The binder covers a largely helical surface on Mediator of RNA polymerase II transcription subunit 31 from Mucorales. Aromatic rings, leucines and a methionine line this surface, interspersed with polar and charged side chains. The starting design, a 66-residue minibinder, lays its second and third helices across it.

Target sequence: MTTNGDQEKNRFQIELEFIQCLSNPWYLNNLAQQQYFKDPEFINYLEYLTYWKDPEYAKFVMYPHALYFLDLLQYPQFRDYISTSENTQEVHRMQYYHWMYLRNPPRPSEDPAAAPASAQQEQQPSATSSSSAPTS

Starting binder sequence: MSETLKRAIRLSRKMRANGYSPEEADFVVEMIAKILTEYGNELLAALILFLAEAYFEDYIAYRRAQ

The two are predicted to dock like this:
């Protein structure tokens, strides 16, 4: 039933969806906690996916910062960094500040939380958000 | 002072000049400083700063194009 062209379309879509998940810091943290970064075949797969940086593929990536995370994941230092919840929260906060300003320009002293109707990608992997520790 | 920390301070100043709050701009410098002092890892600090630049320079460029 499935033709060769259909298998290539399925692979394309699977890879694209996975790449877009890389824009979620808590998804990366989960990969680390599941020990995927210890698997050399998974690391080779991340390197293989860098072909999506070519313009003919990158144009389909809805969240271009996902490709920056893919680049960072080529470094073991970043893979180790994202494996702790505190560090993941810092990356998430950086991303939150960016998205907040793109969608909802700041208003004086009114809304510390993000806008009520954030644009949605399809499913984000559920992040286990811990209550943030209020620290410096 | 490390070159990465100098770059973080420059980004923070650009952020303040382009509508980010002092809290948000200070966050970038504090995060990079923490990496440098607690992990002693200049490469990691540079990688995280690259990500911060990509996020915040995109917004700054967007606003200048308006």
């Amino acid at each position: 039933m499935t033709t060769n062209g259909d298998q290539e379309k399925n692979r394309f879509q699977i890879e694209l969806e996975f790449i877009q998940c890389l824009s979620n810091p808590w998804y990366l943290n989960n990969l680390a906690q599941q020990q995927y970064f210890k698997d050399p075949e998974f690391i080779n797969y991340l390197e293989y996916l860098t072909y999506w940086k070519d313009p003919e593929y990158a144009k389909f990536v809805m969240y271009p910062h996902a490709l920056y995370f893919l680049d960072l994941l080529q470094y073991p230092q970043f893979r180790d960094y994202i494996s702790t919840s505190e560090n993941t929260q810092e990356v998430h906060r950086m991303q939150y500040y960016h998205w907040m300003y793109l969608r909802n320009p700041p208003r004086p002293s009114e809304d510390p939380a993000a806008a009520p109707a954030s644009a949605q990608q399809e499913q984000q992997p559920s992040a286990t958000s811990s209550s943030s520790a209020p620290t410096s | 002072m490390s070159e990465t920390l100098k770059r973080a301070i420059r980004l923070s100043r650009k952020m303040r000049a382009n509508g980010y709050s002092p809290e948000e701009a200070d966050f970038v410098v504090e995060m990079i400083a923490k990496i440098l002092t607690e992990y002693g890892n200049e490469l990691l600090a540079a990688l995280i700063l690259f990500l911060a630049e990509a996020y915040f320079e995109d917004y700054i460029a967007y606003r200048r194009a308006q």

All structures and binding effects described here are computed with a model, not measured. Each variant carries swaps in the binder and is compared with the parent sequence, the best design up to that point.

## Variant 1: E24L, L43G, L51M

Together, E24L, L43G and L51M are predicted to weaken binding. Binder L24 gives up glutamate's hydrogen bond to target Y101, while M51 keeps leucine's partners and adds target V91. Position 43 has little contact to lose, but glycine may destabilize the third helix. The three effects cannot be separated.

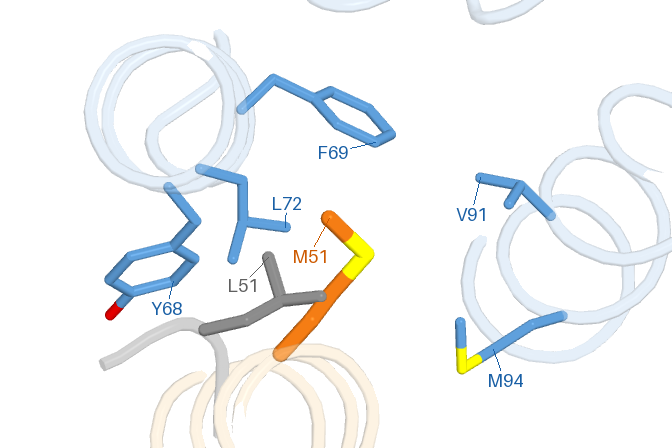
L51M beside target F69, L72, V91 and M94, with the old side chain gray, the new one orange and target residues blue. The close-ups each come from a single predicted structure, whose polar contacts are dashed; the text follows the consensus of the predictions, so the two can differ.

## Variant 2: Y20F, Y55N

With Y20F and Y55N, the binder scores far below the parent sequence, and no reliable complex emerges. In the parent, Y55 on the third helix nestles among target H65, F69, M94, Q95 and H98, whereas loop residue Y20 rests only against target Y101. A small, polar asparagine probably cannot fill the space around position 55.

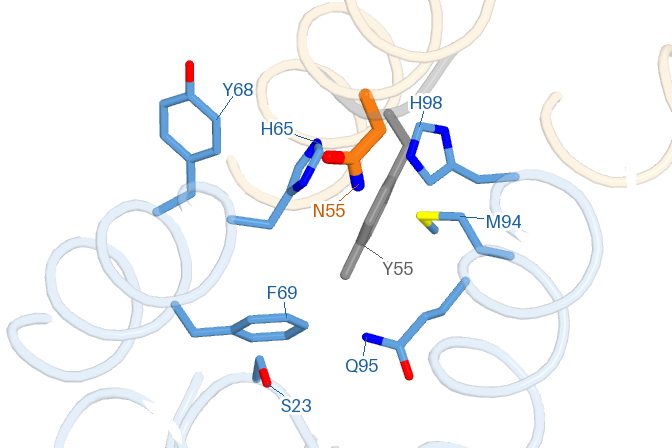
Y55N, overlaid on the parent's pose, among target H65, F69, M94, Q95 and H98.

## Variant 3: Y20E, Y55A

The swaps Y20E and Y55A are predicted to weaken binding greatly. Binder E20 leaves target Y101, and A55 reaches only target H98. A new salt bridge from binder K34 to target E90 apparently cannot make up for removing both rings.

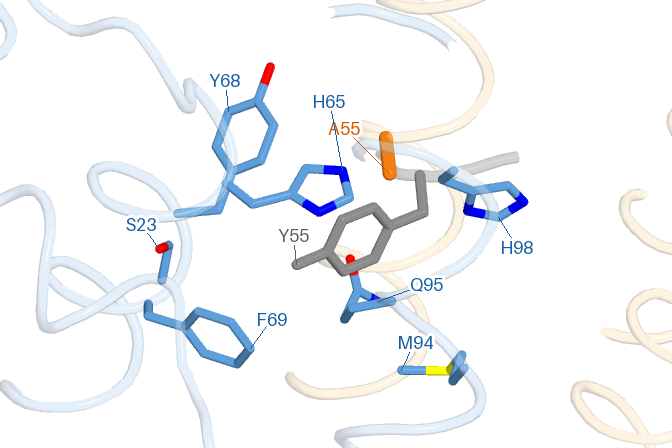
Y55A with target H65, F69, M94, Q95 and H98.

## Variant 4: F27H, L47P, Y55H

Combining F27H, L47P and Y55H scores far below the parent sequence. The binder's placement is uncertain, so only the old contacts offer clues. Both histidines put smaller, more polar rings where the parent meets target M94. Proline replaces a leucine lying against target Y75 and may also kink the third helix.

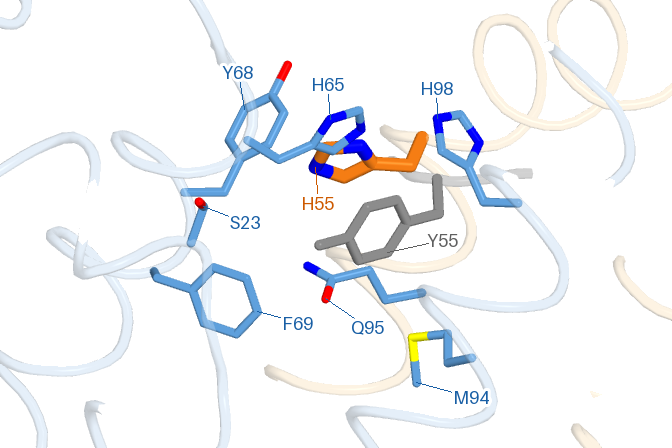
Y55H, overlaid on the parent's pose, near target H65, F69, M94 and H98.

## Variant 5: L51Y, Y55R, Y59W

Predicted binding weakens sharply with L51Y, Y55R and Y59W, and the new contacts cannot be assigned. Binder L51 normally sits against target F69, L72 and M94, and binder Y59 against target Y101 and L102. Larger rings may crowd these sites, while arginine brings charge to a partly nonpolar one.

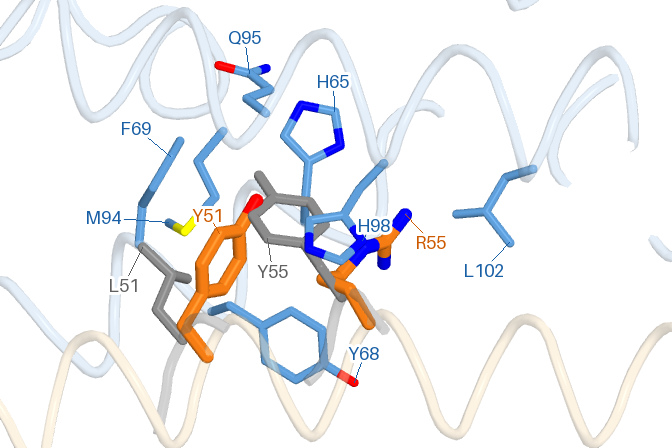
Y55R and L51Y with target H65, Y68, F69, M94 and H98.

## Variant 6: A54Q, R63M

The pair A54Q and R63M is predicted to strengthen binding. On the third helix, Q54 stays against target Y68 but loses a backbone hydrogen bond to target H65. Binder M63 meets target P105, a nonpolar contact that arginine lacks, and binder S21 and E23 gain hydrogen bonds to target Y101 and Y97, respectively. Either swap could be responsible, and both are carried forward.

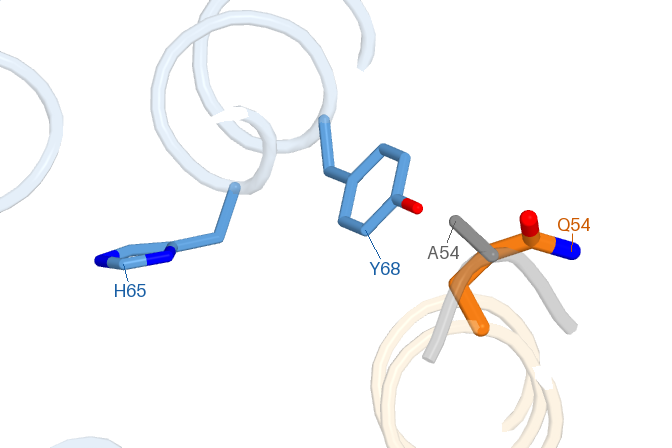
A54Q beside target H65 and Y68.

## Variant 7: N18S, Y55F

Adding N18S and Y55F scores above the parent sequence. Position 18, on the first helix, is peripheral before and after. Binder F55 loses the hydrogen bonds to target Q95 and H98, yet keeps tyrosine's packing and adds target F69. This suggests that the site favors the ring itself and does not need the hydroxyl. Both swaps join the parent sequence.

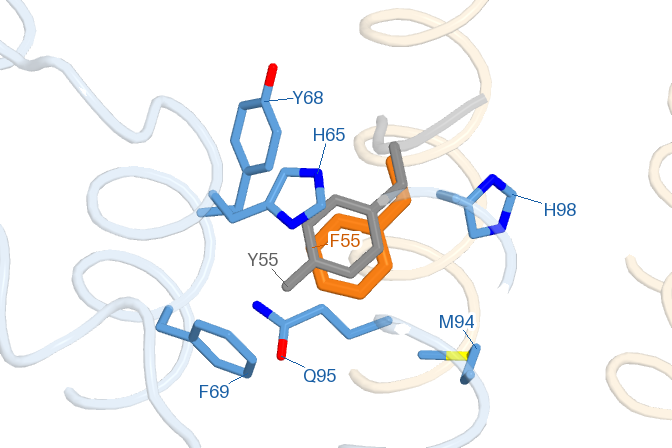
Y55F among target H65, Y68, F69, M94, Q95 and H98.

## Variant 8: E24D, F27Y

The swaps E24D and F27Y, both on the second helix, are predicted to weaken binding. Binder D24 preserves glutamate's contacts with target Y97 and Y101. Binder Y27 keeps target E90 and R93 but loses M94 and Y97, making its added hydroxyl the likelier cause, perhaps by drawing the ring toward the charged residues.

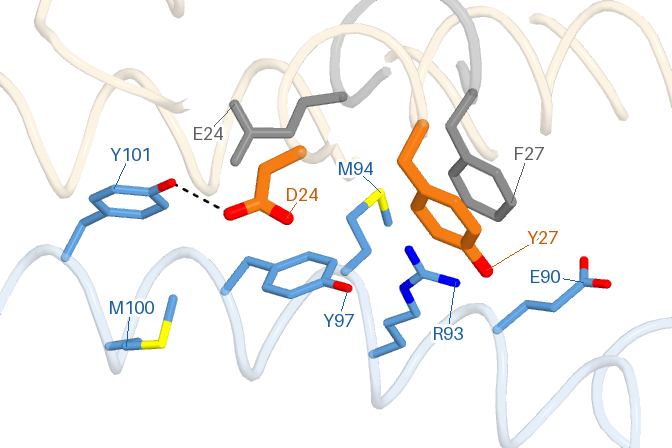
F27Y and E24D with target E90, R93, M94, Y97 and Y101.

## Variant 9: L47F, F50L

Exchanging side chains through L47F and F50L scores far below the parent sequence and leaves no dependable arrangement of the chains. In the parent, L47 touches target Y75 and F50 touches target L72. Because composition is unchanged, shape at each position seems to matter more than total hydrophobicity.

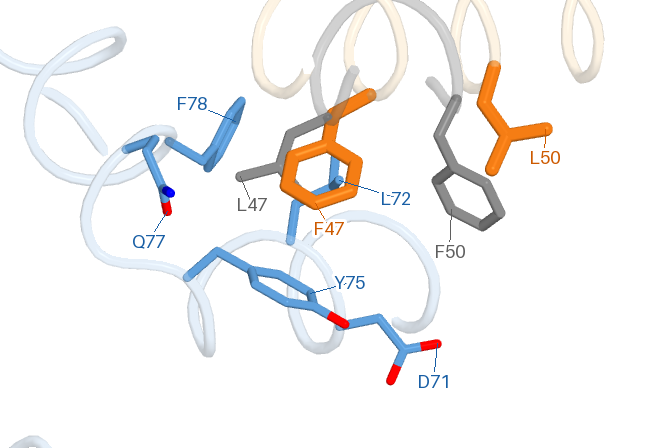
L47F and F50L near target L72, Y75 and F78.

## Variant 10: M15S, Y59F

M15S with Y59F is predicted to weaken binding severely, and the binder no longer docks reliably. The old contacts do not explain this well: binder M15 only grazes target H98, and phenylalanine retains the ring that meets target Y101. Serine may undermine the binder's own fold, or the lost hydroxyl may matter.

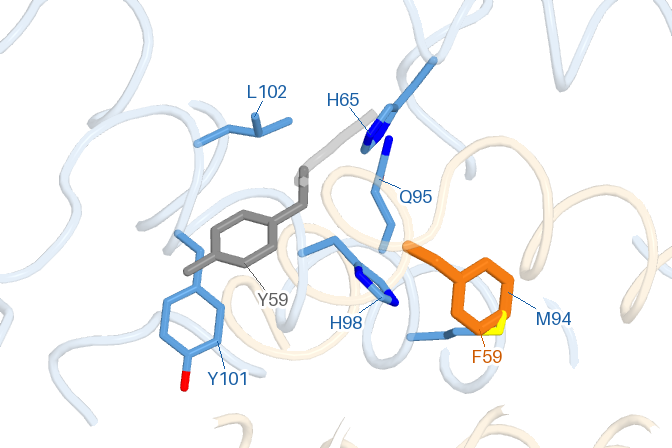
Y59F, overlaid on the parent's pose, near target H98, Y101 and L102.

## Variant 11: F27H, F50L

The variant carrying F27H and F50L scores far below the parent sequence. Binder H27 gains a hydrogen bond to target E90 but parts from target Y97, and the shorter L50 no longer reaches target L72. The polar bond appears to be poor compensation for the lost packing.

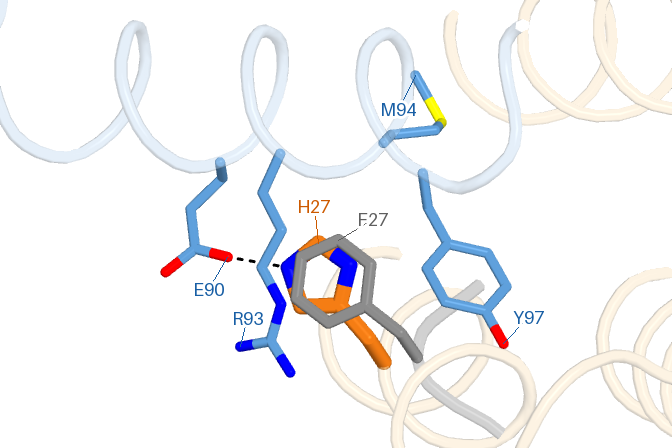
F27H with target E90, R93, M94 and Y97.

## Variant 12: K6R, E24Q, M63R

K6R, E24Q and M63R leave predicted binding essentially unchanged and are not kept. Positions 6 and 63 make no lasting target contact in either design, as M63 has already left target P105 in this parent. Binder Q24 stays against target Y97 but loses its packing and hydrogen bond with target Y101, which suggests that this link is dispensable.

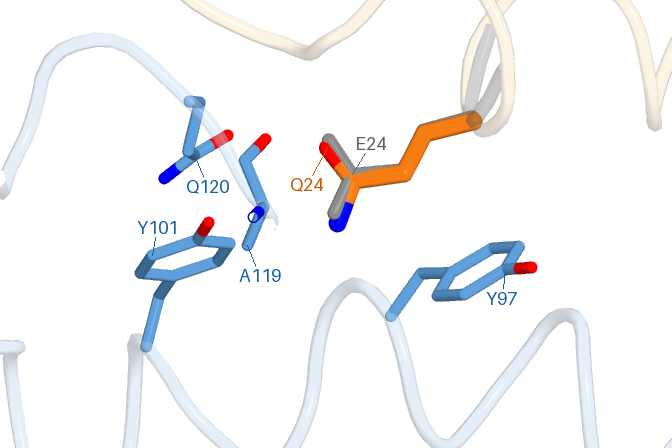
E24Q beside target Y97 and Y101.

## Variant 13: E23K, I48T, Y59T

Introducing E23K, I48T and Y59T is predicted to weaken binding greatly, with no trustworthy structure of the complex. Lysine reverses a charge that pairs with target R93. The threonines shrink side chains that lie against target F78 and Y81 (position 48) and Y101 (position 59). Repulsion and lost packing could both contribute.

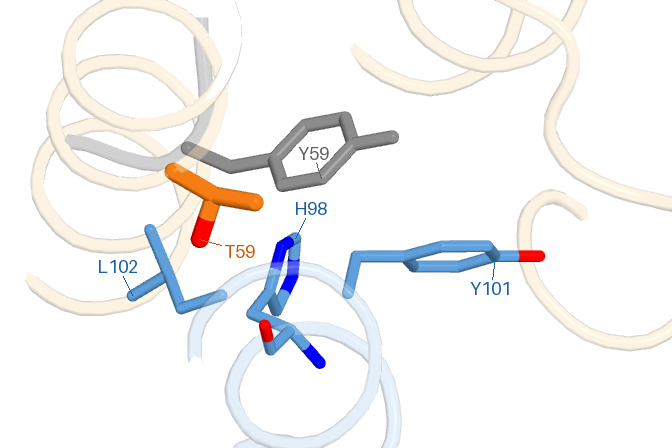
Y59T, overlaid on the parent's pose, with target H98, Y101 and L102.

## Variant 14: K34Y, Q54W, Y59W

With K34Y, Q54W and Y59W, the design scores far below the parent sequence, and its placement is unresolved. Tyrosine cannot form the salt bridge from binder K34 to target E86, and the tryptophans may be too bulky beside target Y68 and Y101.

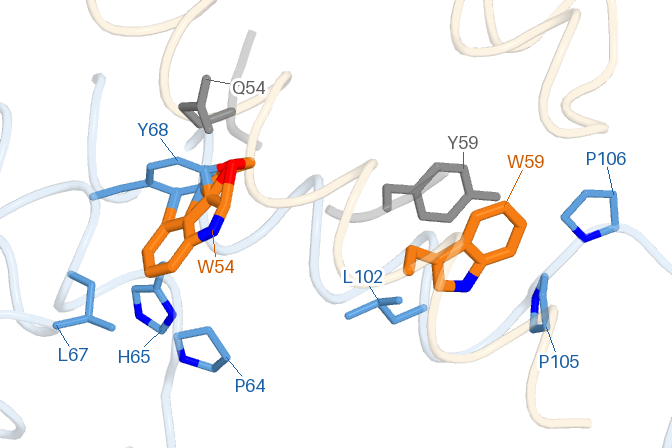
Y59W and Q54W near target P64, H65, Y68 and L102.

## Variant 15: M31E, L47M

A large weakening of binding is predicted for M31E with L47M. On the second helix, E31 hydrogen-bonds to target Y81 but sits close to the like charge of target E90, a probable source of repulsion. Binder M47 keeps target Y75 and adds L72, while binder L51 and A52 both lose target M94.

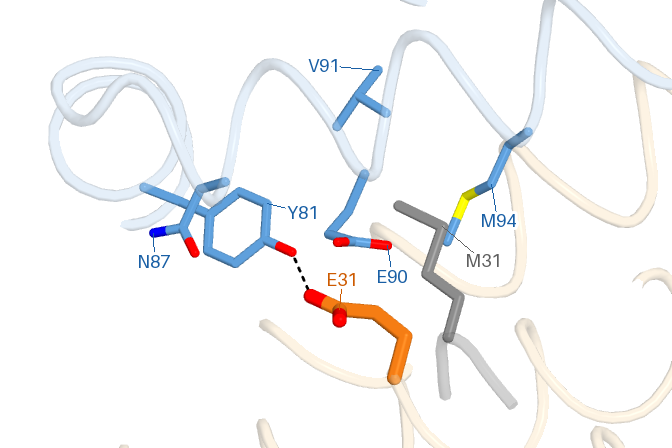
M31E among target Y81, E90, V91 and M94.

## Variant 16: M31L, N41D, L43E

The combination of M31L, N41D and L43E scores above the parent sequence. Binder E43 replaces simple packing with a hydrogen bond to the amide of target Q77, which binder L47 now touches too. Binder L31 keeps target E90 but loses V91 and M94, and loop residue D41 stays marginal. The gain plausibly arises around target Q77, although no swap is tested alone. All three are kept.

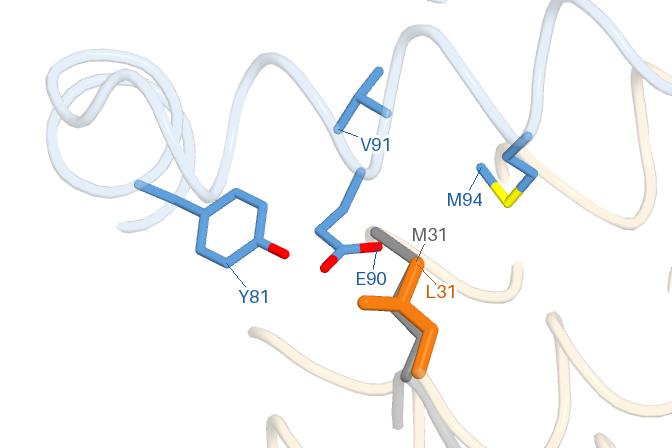
M31L with target Y81, E90, V91 and M94.

## Variant 17: I35W, L47F

I35W and L47F together are predicted to weaken binding greatly, and no convincing complex forms. In the parent, I35 rests on target Y81 and L47 on target Y75 and Q77. Large rings may overfill this region, consistent with the earlier variant containing L47F.

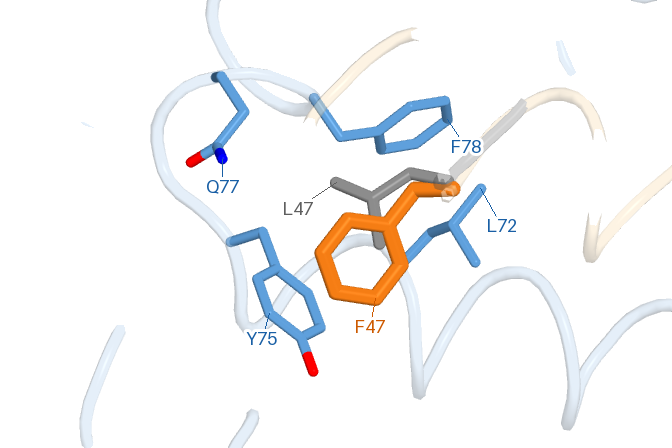
L47F, overlaid on the parent's pose, near target L72, Y75, Q77 and F78.

## The final design

Variant 16 is the best overall. It carries N18S, M31L, N41D, L43E, A54Q, Y55F and R63M, scores far above the starting design and has a confidently predicted interface.

Final binder sequence: MSETLKRAIRLSRKMRASGYSPEEADFVVELIAKILTEYGDEELAALILFLAEQFFEDYIAYMRAQ

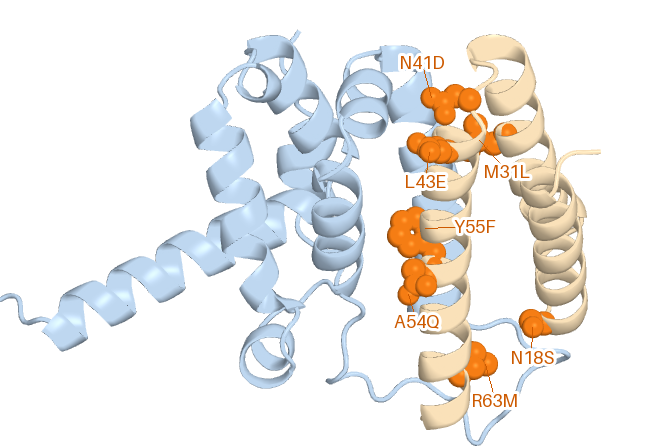
The final complex, with the target pale blue, the binder pale orange and side chains that differ from the start as orange spheres.

## What the predictions favor

Every variant combines swaps, so preferences at single positions are inferences. The predictions favor a nonpolar center around target F69, L72 and M94, covered by binder F27, F50, L51 and a phenylalanine or tyrosine at 55. Beside it, they favor medium-sized aliphatic residues at binder positions 35, 44, 47 and 48, facing target Y75, Q77, F78 and Y81. At the other end, they favor keeping binder Y59 against target Y101.

The rim suits polar partners: binder E43 for target Q77, K34 for target E86 and E90, and E23 near target R93 and Y97. Binder position 31 appears to prefer an uncharged leucine or methionine, while positions 6 and 63 seem tolerant.

The binder changes to avoid, by these predictions, are small or more polar residues at 55, more polar rings at 27, a shorter side chain at 50, bulky rings at 35 or 47, negative charge at 31, and proline or glycine within the third helix.